Nanobody substitutions against a TNase-like protein

The target is a TNase-like domain-containing protein from Actinomycetes, and the sequence used here may be just one domain of it. The binding site spans strands rich in valine, leucine and arginine, a helix bearing threonines and glutamates, and nearby loops.

Target sequence: MKALGGIATAAIAVLAAGGIKAALPGAPADPAGSEATATRVRVVVVLDGDTLRVEDLDGGDLGRVRLLGIDAPEVAHPPTPAECYSTEATEQLEQLAPVGSTVFLTTDIGQPDRDRYGRMLRYVDHAGTDAARELLAAGAARVYDTDQQLARETDFAAAAQDAHGAETGLWGNC

Starting nanobody (VHH) sequence: DVQLQESGGGLVQAGGSLRLSCAASGSISSFMLMGWWRQAPGKEREFVARIMIGGSTLLADSVKGRFTISIDSAENTLALQMNRLKPEDTAVYYCFAYDDDLYWGQGTQVTVSS

In silico complex, binder last:
């Protein structure tokens, strides 16, 4: 008599039985969505809810950073008016990555280093807090889809879904 | 070529007021934002305030309620009104502007005596 309320896990394990072969080393297997280098920089300007300007710690201009994985409402670019919630998103990023503070920029191996406008594509961490994730959680930005999965995609998707369901930020005010 | 020139610095007693101005060689309305940083002797540069083209302002916590940032379009100047000055406000104050490039003024000294 067998009563097994089991969880059936269909795991296909592929076993490669093999001796060591002399092969050219392949590129390290960095899966899509892997993070790599973190660099300390100083925030000089917050331009909008997903873009800031930074300098190295010696005061050398490093240019613009575009936050990976989010799309914040655009500020006014006359004659184009501001999108709803753009001021709030900008202020939120200023709180999360304060002007004058140092932050960490982290690359994602599966993403380009820079976009076609020359902006560095980075995660921005300040005091252990991911600015993009917090903007999503506050309803200050939307998830931006990428061709390759982001290293932080699961956390971003969860934060955005919670903000949307709670009608937080732009979800309740736009 | 954009040039920024600060003025209005000087010596003032604690509790006093100063008004800094920043004149731009080009149209001030072409900038996305302008603002002020300061540097005291032996310290790193510190953000003070900025104003965006749409009028939104941000002030550092250390100056909120005492300083006001504004743009005078007719005079083509940025201003920083500094009230209830404290000795810790003593610094060189730098104007900055941003429009794809970042521009800095040469600075003006503010000294607050106790």
């Amino acid at each position: 008599m067998k009563a097994l309320g089991g969880i059936a896990t269909a795991a296909i394990a592929v076993l490669a039985a093999g001796g060591i072969k002399a092969a050219l080393p392949g590129a390290p297997a960095d899966p899509a969505g892997s993070e790599a280098t973190a660099t300390r920089v100083r925030v000089v300007v917050v331009l909008d809810g997903d873009t800031l300007r930074v300098e190295d710690l010696d005061g050398g201009d490093l240019g613009r950073v575009r936050l990976l994985g989010i799309d914040a409402p655009e500020v006014a670019h006359p004659p184009t008016p501001a999108e709803c919630y753009s001021t709030e998103a900008t202020e939120q990023l200023e709180q999360l990555a304060p002007v004058g503070s140092t932050v960490f920029l982290t690359t994602d191996i599966g993403q380009p280093d820079r976009d076609r406008y020359g902006r560095m594509l980075r995660y921005v961490d300040h005091a252990g807090t991911d600015a993009a994730r917090e903007l999503l959680a506050a309803g200050a930005a939307r998830v931006y889809d990428t061709d390759q999965q982001l290293a932080r995609e699961t956390d971003f998707a969860a934060a955005a879904q919670d903000a949307h369901g709670a009608e937080t930020g732009l979800w309740g005010n736009c | 070529d954009v040039q920024l020139q600060e003025s209005g610095g000087g010596l003032v007693q604690a509790g006093g007021s100063l008004r800094l101005s920043c004149a731009a060689s080009g149209s001030i309305s072409s900038f996305m934002l302008m603002g002020w940083w300061r540097q005291a002797p032996g310290k790193e540069r510190e953000f003070v305030a900025r104003i965006m083209i749409g009028g939104s302002t941000l002030l550092a916590d250390s100056v909120k309620g005492r300083f006001t940032i504004s743009i005078d379009s007719a005079e083509n100047t940025l201003a920083l009104q500094m009230n209830r000055l404290k000795p810790e406000d003593t610094a060189v104050y730098y104007c900055f502007a941003y429009d794809d490039d970042l521009y800095w003024g040469q600075g003006t000294q503010v000294t607050v005596s106790s």

All structures and outcomes here are computed predictions, with nothing measured in an experiment. Residues are numbered sequentially along each chain, not by an antibody scheme.

At the start, the binder's framework residue Trp37 lies against target Arg42, Val44, Val99 and Gly100, and its Phe47 also meets that Val99. Binder Glu44 and Arg45 form salt bridges with target Arg42 and Glu55, respectively, and all three CDR loops add contacts. Every substitution is made in the binder, on the best design so far, called the parent.

What happens when CDR2 takes Arg50 to Lys and Leu58 to Asn? Predicted affinity decreases sharply. In the parent, Arg50 forms a salt bridge with target Glu94 while Leu58 rests against the same glutamate. The variant cannot be placed reliably on the target. Lysine's shorter reach or the loss of leucine's nonpolar surface could be responsible.

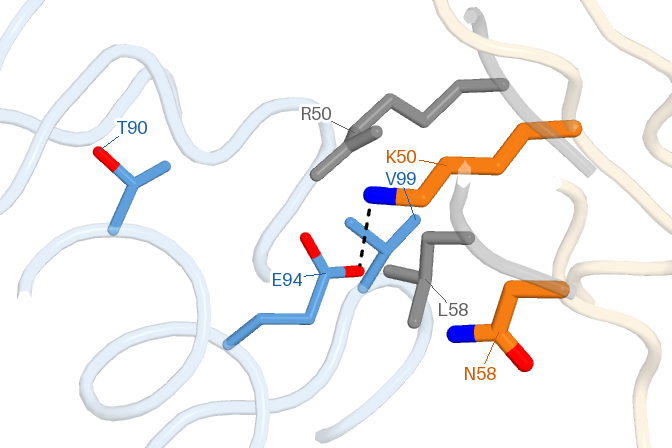
Arg50 to Lys and Leu58 to Asn with target Thr90, Glu94 and Val99, showing old side chains in gray, new ones in orange and target residues in blue. These views use one predicted model apiece and draw its polar contacts as dashes; the description keeps to bonds found in a majority of the models.

How does Met52 to Ser, also in CDR2, fare? It decreases predicted affinity. Methionine lies against Thr90 on the target's helix, whereas serine makes no lasting contact, probably because it is too short to span the gap.

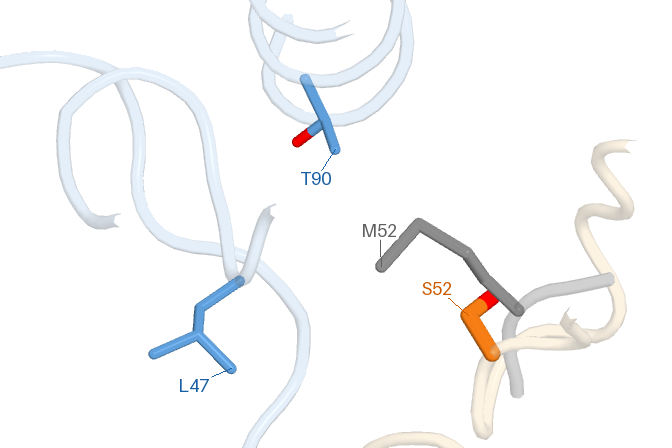
Met52 to Ser, with target Leu47 and Thr90.

What does Tyr98 to Phe do in CDR3? It brings a large decrease in predicted affinity. The parent's tyrosine sits against target Leu47 and Arg53, and with phenylalanine no dependable complex emerges. Only a hydroxyl is removed, which suggests that a polar group matters beside the target's arginine.

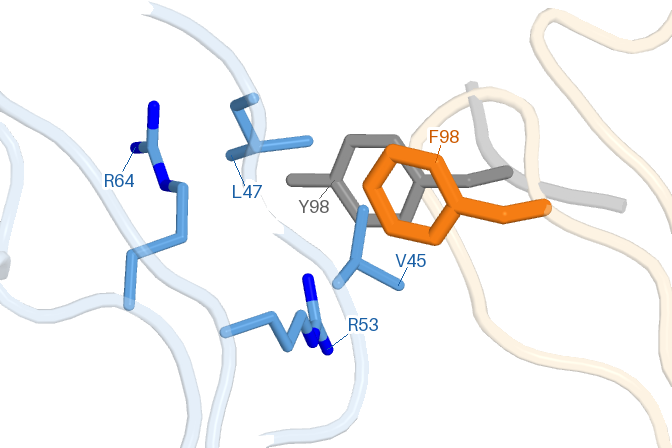
Tyr98 to Phe, with target Val45, Leu47, Arg53 and Arg64.

What about Leu58 to Gln in CDR2 with Asp100 to Lys in CDR3? Predicted affinity decreases steeply. Leu58 originally meets target Glu94, and Asp100 makes a backbone hydrogen bond to target Arg53; the variant's placement is uncertain. Lysine may be repelled by that arginine, though its effect cannot be separated from glutamine's.

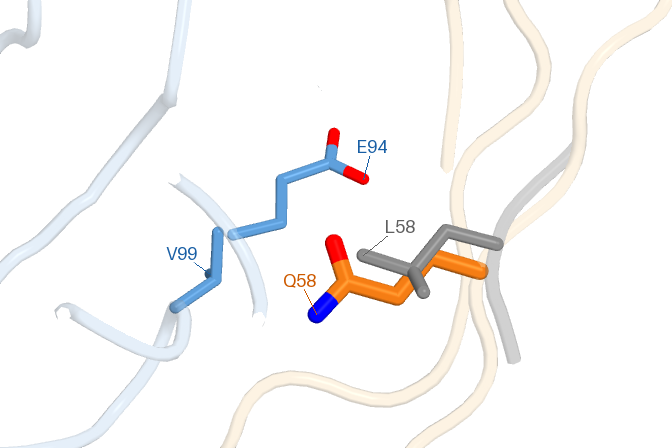
Leu58 to Gln, with target Glu94 and Val99.

What comes of combining Met52 to Phe in CDR2 with Tyr98 to Glu and Asp101 to Arg in CDR3? Predicted affinity increases greatly, and this design becomes the parent. Phe52 keeps methionine's contact with target Thr90 and also reaches Leu47. Glu98 lies against target Leu47 and Arg53 as tyrosine did, but adds salt bridges to target Arg53 and Arg64. Arg101 only grazes target Arg53, where aspartate had no stable contact.

Elsewhere, binder Leu33 gains contact with target Leu47, and binder Leu102 with target Asp61. Charge pairing and broader nonpolar packing are both plausible causes, but this design alone cannot apportion the credit.

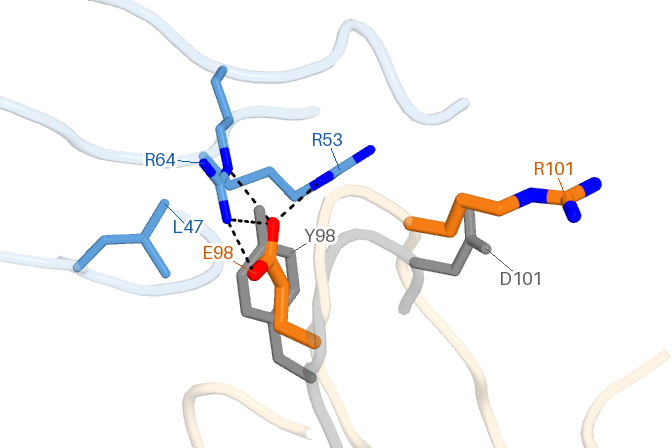
Tyr98 to Glu and Asp101 to Arg, with target Leu47, Arg53 and Arg64.

How does the new parent respond to Met32 to Tyr in CDR1, together with Phe52 to Asp and Glu98 to Tyr? Its predicted affinity decreases markedly. In the parent, Met32 touches target His77, Phe52 covers target Leu47 and Thr90, and Glu98 pairs with target Arg53 and Arg64. The variant has no trustworthy placement, but tyrosine cannot make those salt bridges, and aspartate is probably a poor partner for leucine.

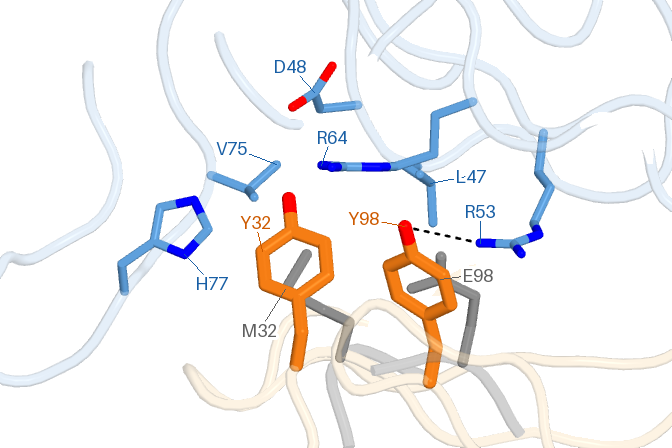
Glu98 to Tyr and Met32 to Tyr, with target Leu47, Arg53, Arg64 and His77.

What is the effect of Leu33 to Arg in CDR1? The result is a large decrease in predicted affinity. Leucine rests on target Val45 and Leu47, and the arginine variant finds no clear way to dock. A long, charged side chain probably suits this nonpolar patch badly, especially with target Arg53 nearby.

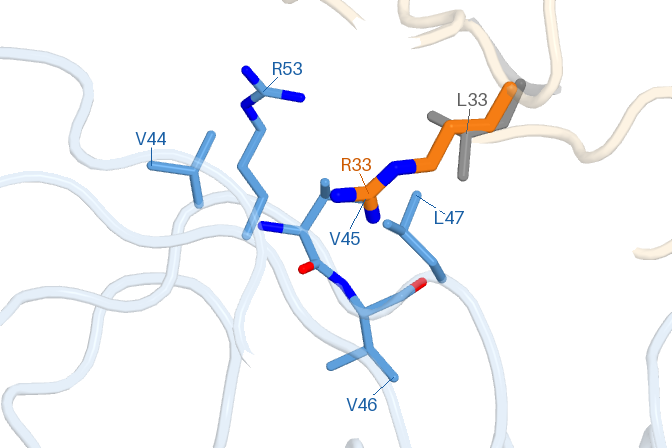
Leu33 to Arg, overlaid on the parent's pose, with target Val45, Leu47 and Arg53.

Does Asp100 to Glu make a difference? Predicted affinity is essentially unchanged, so the parent keeps aspartate. Glutamate preserves the backbone hydrogen bond to target Arg53 and adds packing against target Arg64. Either acid seems to serve, perhaps because the charge is the same and a backbone bond depends little on side-chain length.

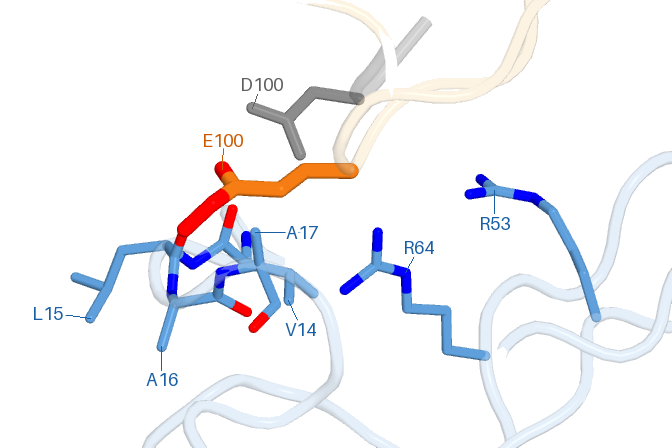
Asp100 to Glu, with target residues including Arg53 and Arg64.

What follows from Leu33 to Gly with Ser56 to Asp in CDR2? Predicted affinity decreases sharply, and the modelled complex is unreliable. Glycine has no side chain to replace leucine against target Val45 and Leu47, and it may loosen the backbone. Ser56 has no regular partner in the parent, but a new charge there could also contribute.

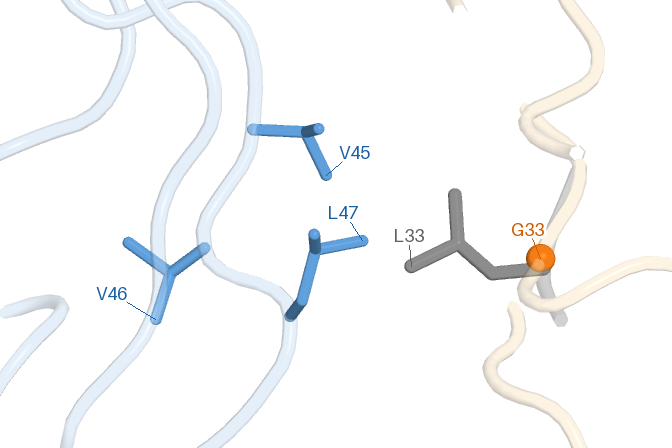
Leu33 to Gly, overlaid on the parent's pose, with target Val45, Val46 and Leu47.

And Leu33 to Tyr with Asp100 to Trp? This pair greatly decreases predicted affinity. Bulky rings replace the leucine on target Val45 and Leu47 and the aspartate bonded to target Arg53. Crowding or loss of negative charge might explain it, although the variant's own contacts cannot be established.

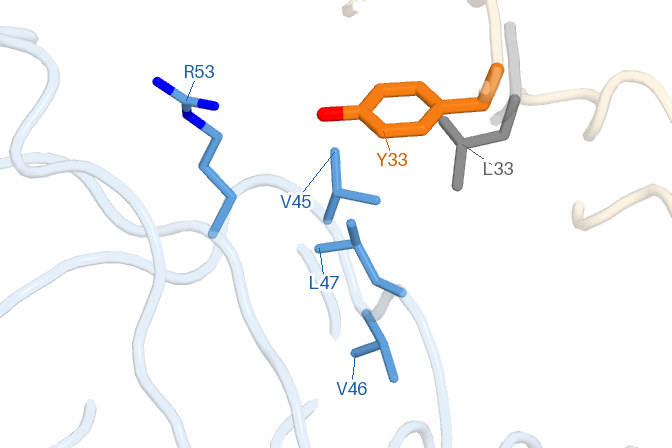
Leu33 to Tyr, with target Val45, Leu47 and Arg53.

How is Leu102 to Tyr, in CDR3, received? Predicted affinity decreases by a wide margin. Leucine fits against target Arg53 and Asp61, while tyrosine leaves the binder without a convincing position. Its larger, rigid ring may not fit the same space.

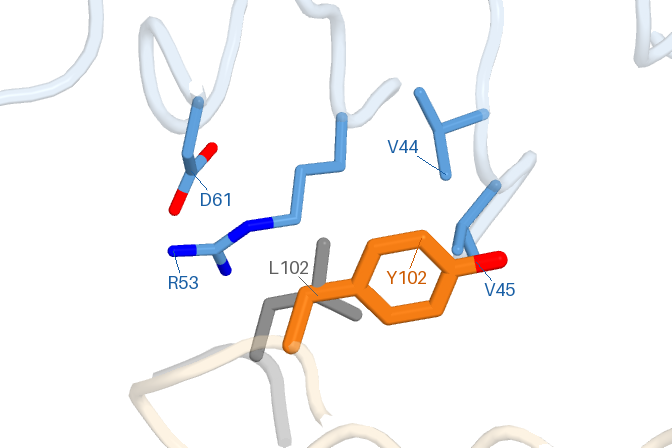
Leu102 to Tyr, with target Val44, Val45, Arg53 and Asp61.

What does Glu98 to Tyr do by itself? It causes a steep decrease in predicted affinity. Tyrosine still lies against target Leu47 and Arg53, but the salt bridges to target Arg53 and Arg64 vanish and the binder shifts. Binder Leu33 and Phe52 lose target Leu47, and binder Leu102 loses target Arg53. This reversal isolates the value of Glu98, and suggests that its charge pairing also holds neighbouring contacts in place.

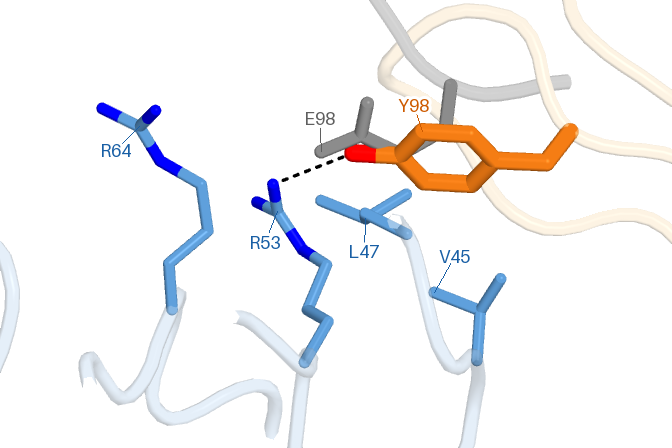
Glu98 to Tyr, with target Val45, Leu47, Arg53 and Arg64.

What if Leu58 to His, Arg101 to Tyr and Leu102 to Tyr come together? Predicted affinity decreases greatly, with no reliable arrangement of the complex. In the parent, Leu58 meets target Glu94, Arg101 brushes target Arg53, and Leu102 contacts target Arg53 and Asp61. Tyr102 is damaging alone and may suffice as an explanation, so little can be said of the other two.

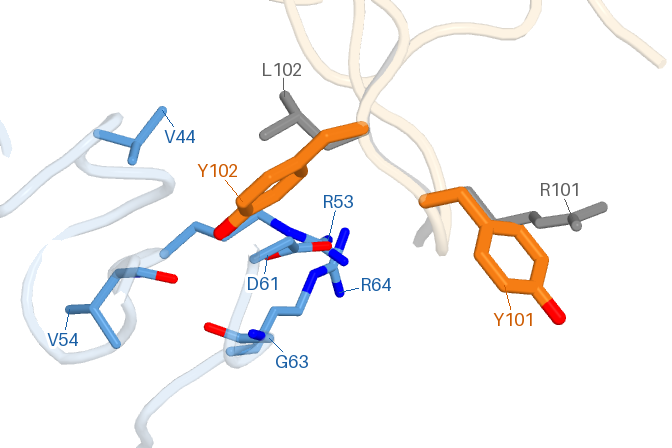
Leu102 to Tyr and Arg101 to Tyr, overlaid on the parent's pose, with target Arg53, Asp61 and Arg64.

Where does Leu33 to Pro with Leu102 to Tyr lead? It leads to a large decrease in predicted affinity. The leucines that met target Val45 and Leu47, and target Arg53 and Asp61, are both gone, and the docking is uncertain. Proline may distort the backbone, but the accompanying tyrosine obscures its effect.

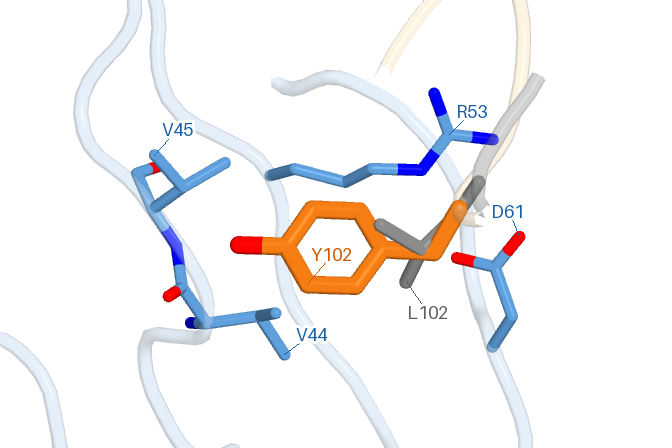
Leu102 to Tyr, overlaid on the parent's pose, with target Val44, Val45, Arg53 and Asp61.

How does Leu102 to Val compare with the parent? Predicted affinity decreases. Valine keeps the contact with target Arg53 but loses target Asp61, presumably because it is a carbon shorter. Alongside the tyrosine result, this points to a space suited to leucine's size.

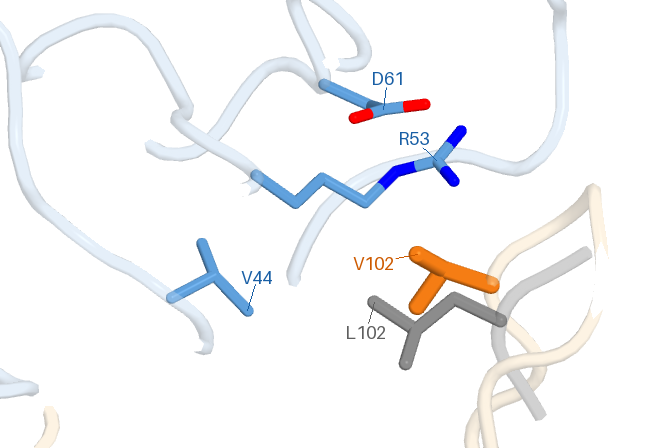
Leu102 to Val, with target Val44, Arg53 and Asp61.

What happens with Ile53 to Pro and Ser56 to Asn in CDR2? Predicted affinity increases, and both substitutions pass into the new parent. Isoleucine only skims target Pro78, and proline has no consistent contact. Asparagine, unlike serine, lightly touches target Thr87 and Glu91. Such faint contacts hardly explain the gain; proline might stiffen the loop, or asparagine might offer the helix a polar partner.

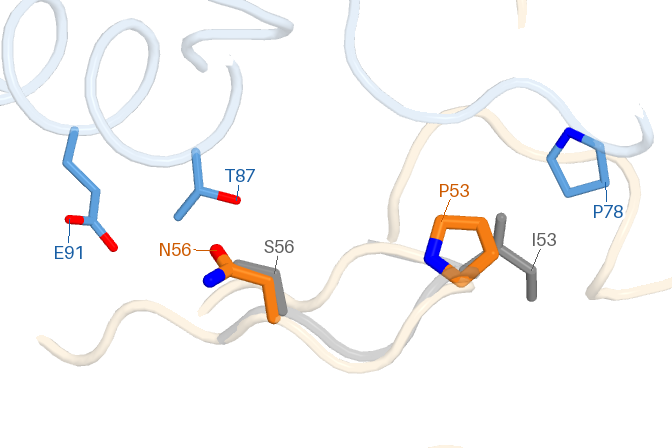
Ser56 to Asn and Ile53 to Pro, with target Pro78, Thr87 and Glu91.

What about Leu33 to Val? It increases predicted affinity, making this design the parent. Valine keeps target Val45 but gives up target Leu47, which binder Met32 also loses, while the binder's framework Trp104 gains contact with target Val44. A more compact nonpolar side chain may let the binder settle better against the strand.

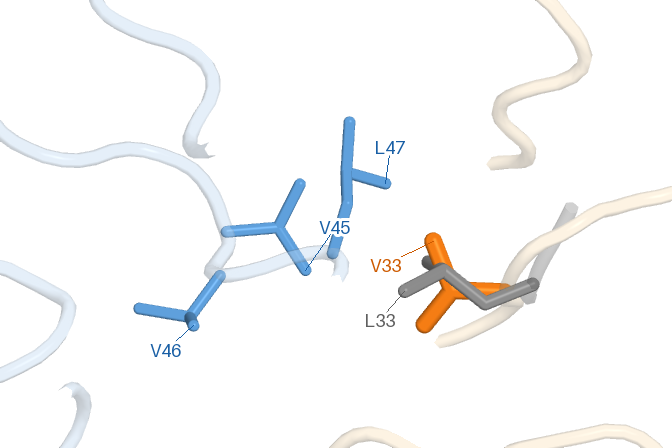
Leu33 to Val, with target Val45, Val46 and Leu47.

How does Arg50 to Leu fare? Predicted affinity decreases sharply. The salt bridge to target Glu94 gives way to packing against target Val45. Binder Asn56 gains a hydrogen bond to target Thr87, while binder Leu102 loses target Asp61. The new contacts apparently cannot make up for the lost charge pair.

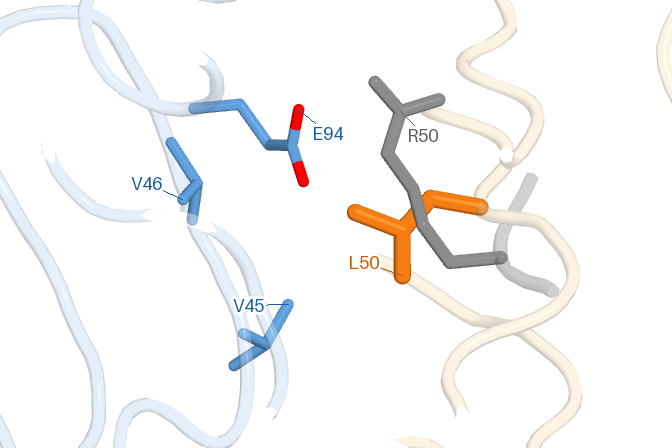
Arg50 to Leu, with target Val45, Val46 and Glu94.

The best design overall carries Leu33 to Val, Met52 to Phe, Ile53 to Pro, Ser56 to Asn, Tyr98 to Glu and Asp101 to Arg. Its predicted affinity is far above that of the start, and its interface is modelled with confidence.

Final sequence: DVQLQESGGGLVQAGGSLRLSCAASGSISSFMVMGWWRQAPGKEREFVARIFPGGNTLLADSVKGRFTISIDSAENTLALQMNRLKPEDTAVYYCFAEDDRLYWGQGTQVTVSS

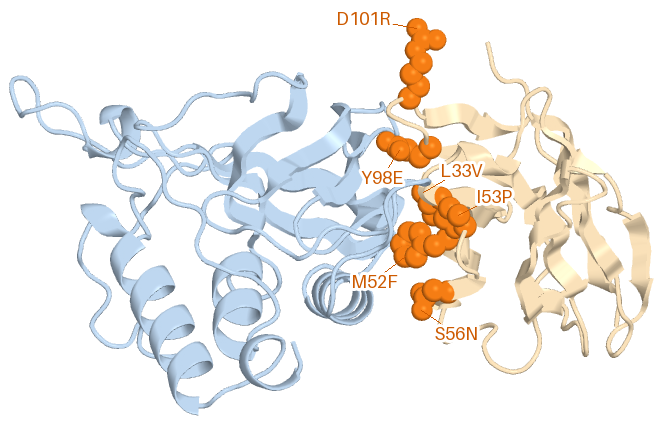
The whole final complex, with the target in pale blue, the binder in pale orange and side chains that differ from the start as orange spheres.

What, then, does this target want from a binder? The predictions favor matched charges around a closely fitted nonpolar patch. The clearest preferences are binder Glu98, facing target Arg53 and Arg64, and binder Arg50, facing target Glu94. Either acid serves at binder position 100, where the final aspartate also forms a salt bridge with target Arg64.

For packing, they favor a compact binder Val33 on target Val45, a large nonpolar residue such as Phe52 over target Leu47 and Thr90, and Leu102 against target Arg53 and Asp61. Binder Pro53 and Asn56 are supported as a pair, with the asparagine hydrogen bonding to target Glu91 in the final model. The binder's Trp37, Glu44, Arg45 and Phe47 keep their framework contacts, though no substitution tests them.

The predictions argue against removing the charge at binder position 50 or 98, placing arginine at 33, shrinking 52 to serine, or giving 102 a tyrosine or valine. Glycine, proline and tyrosine at 33, polar replacements at 58, and lysine or tryptophan at 100 appear only in combinations that fare poorly, so the case against each is less certain.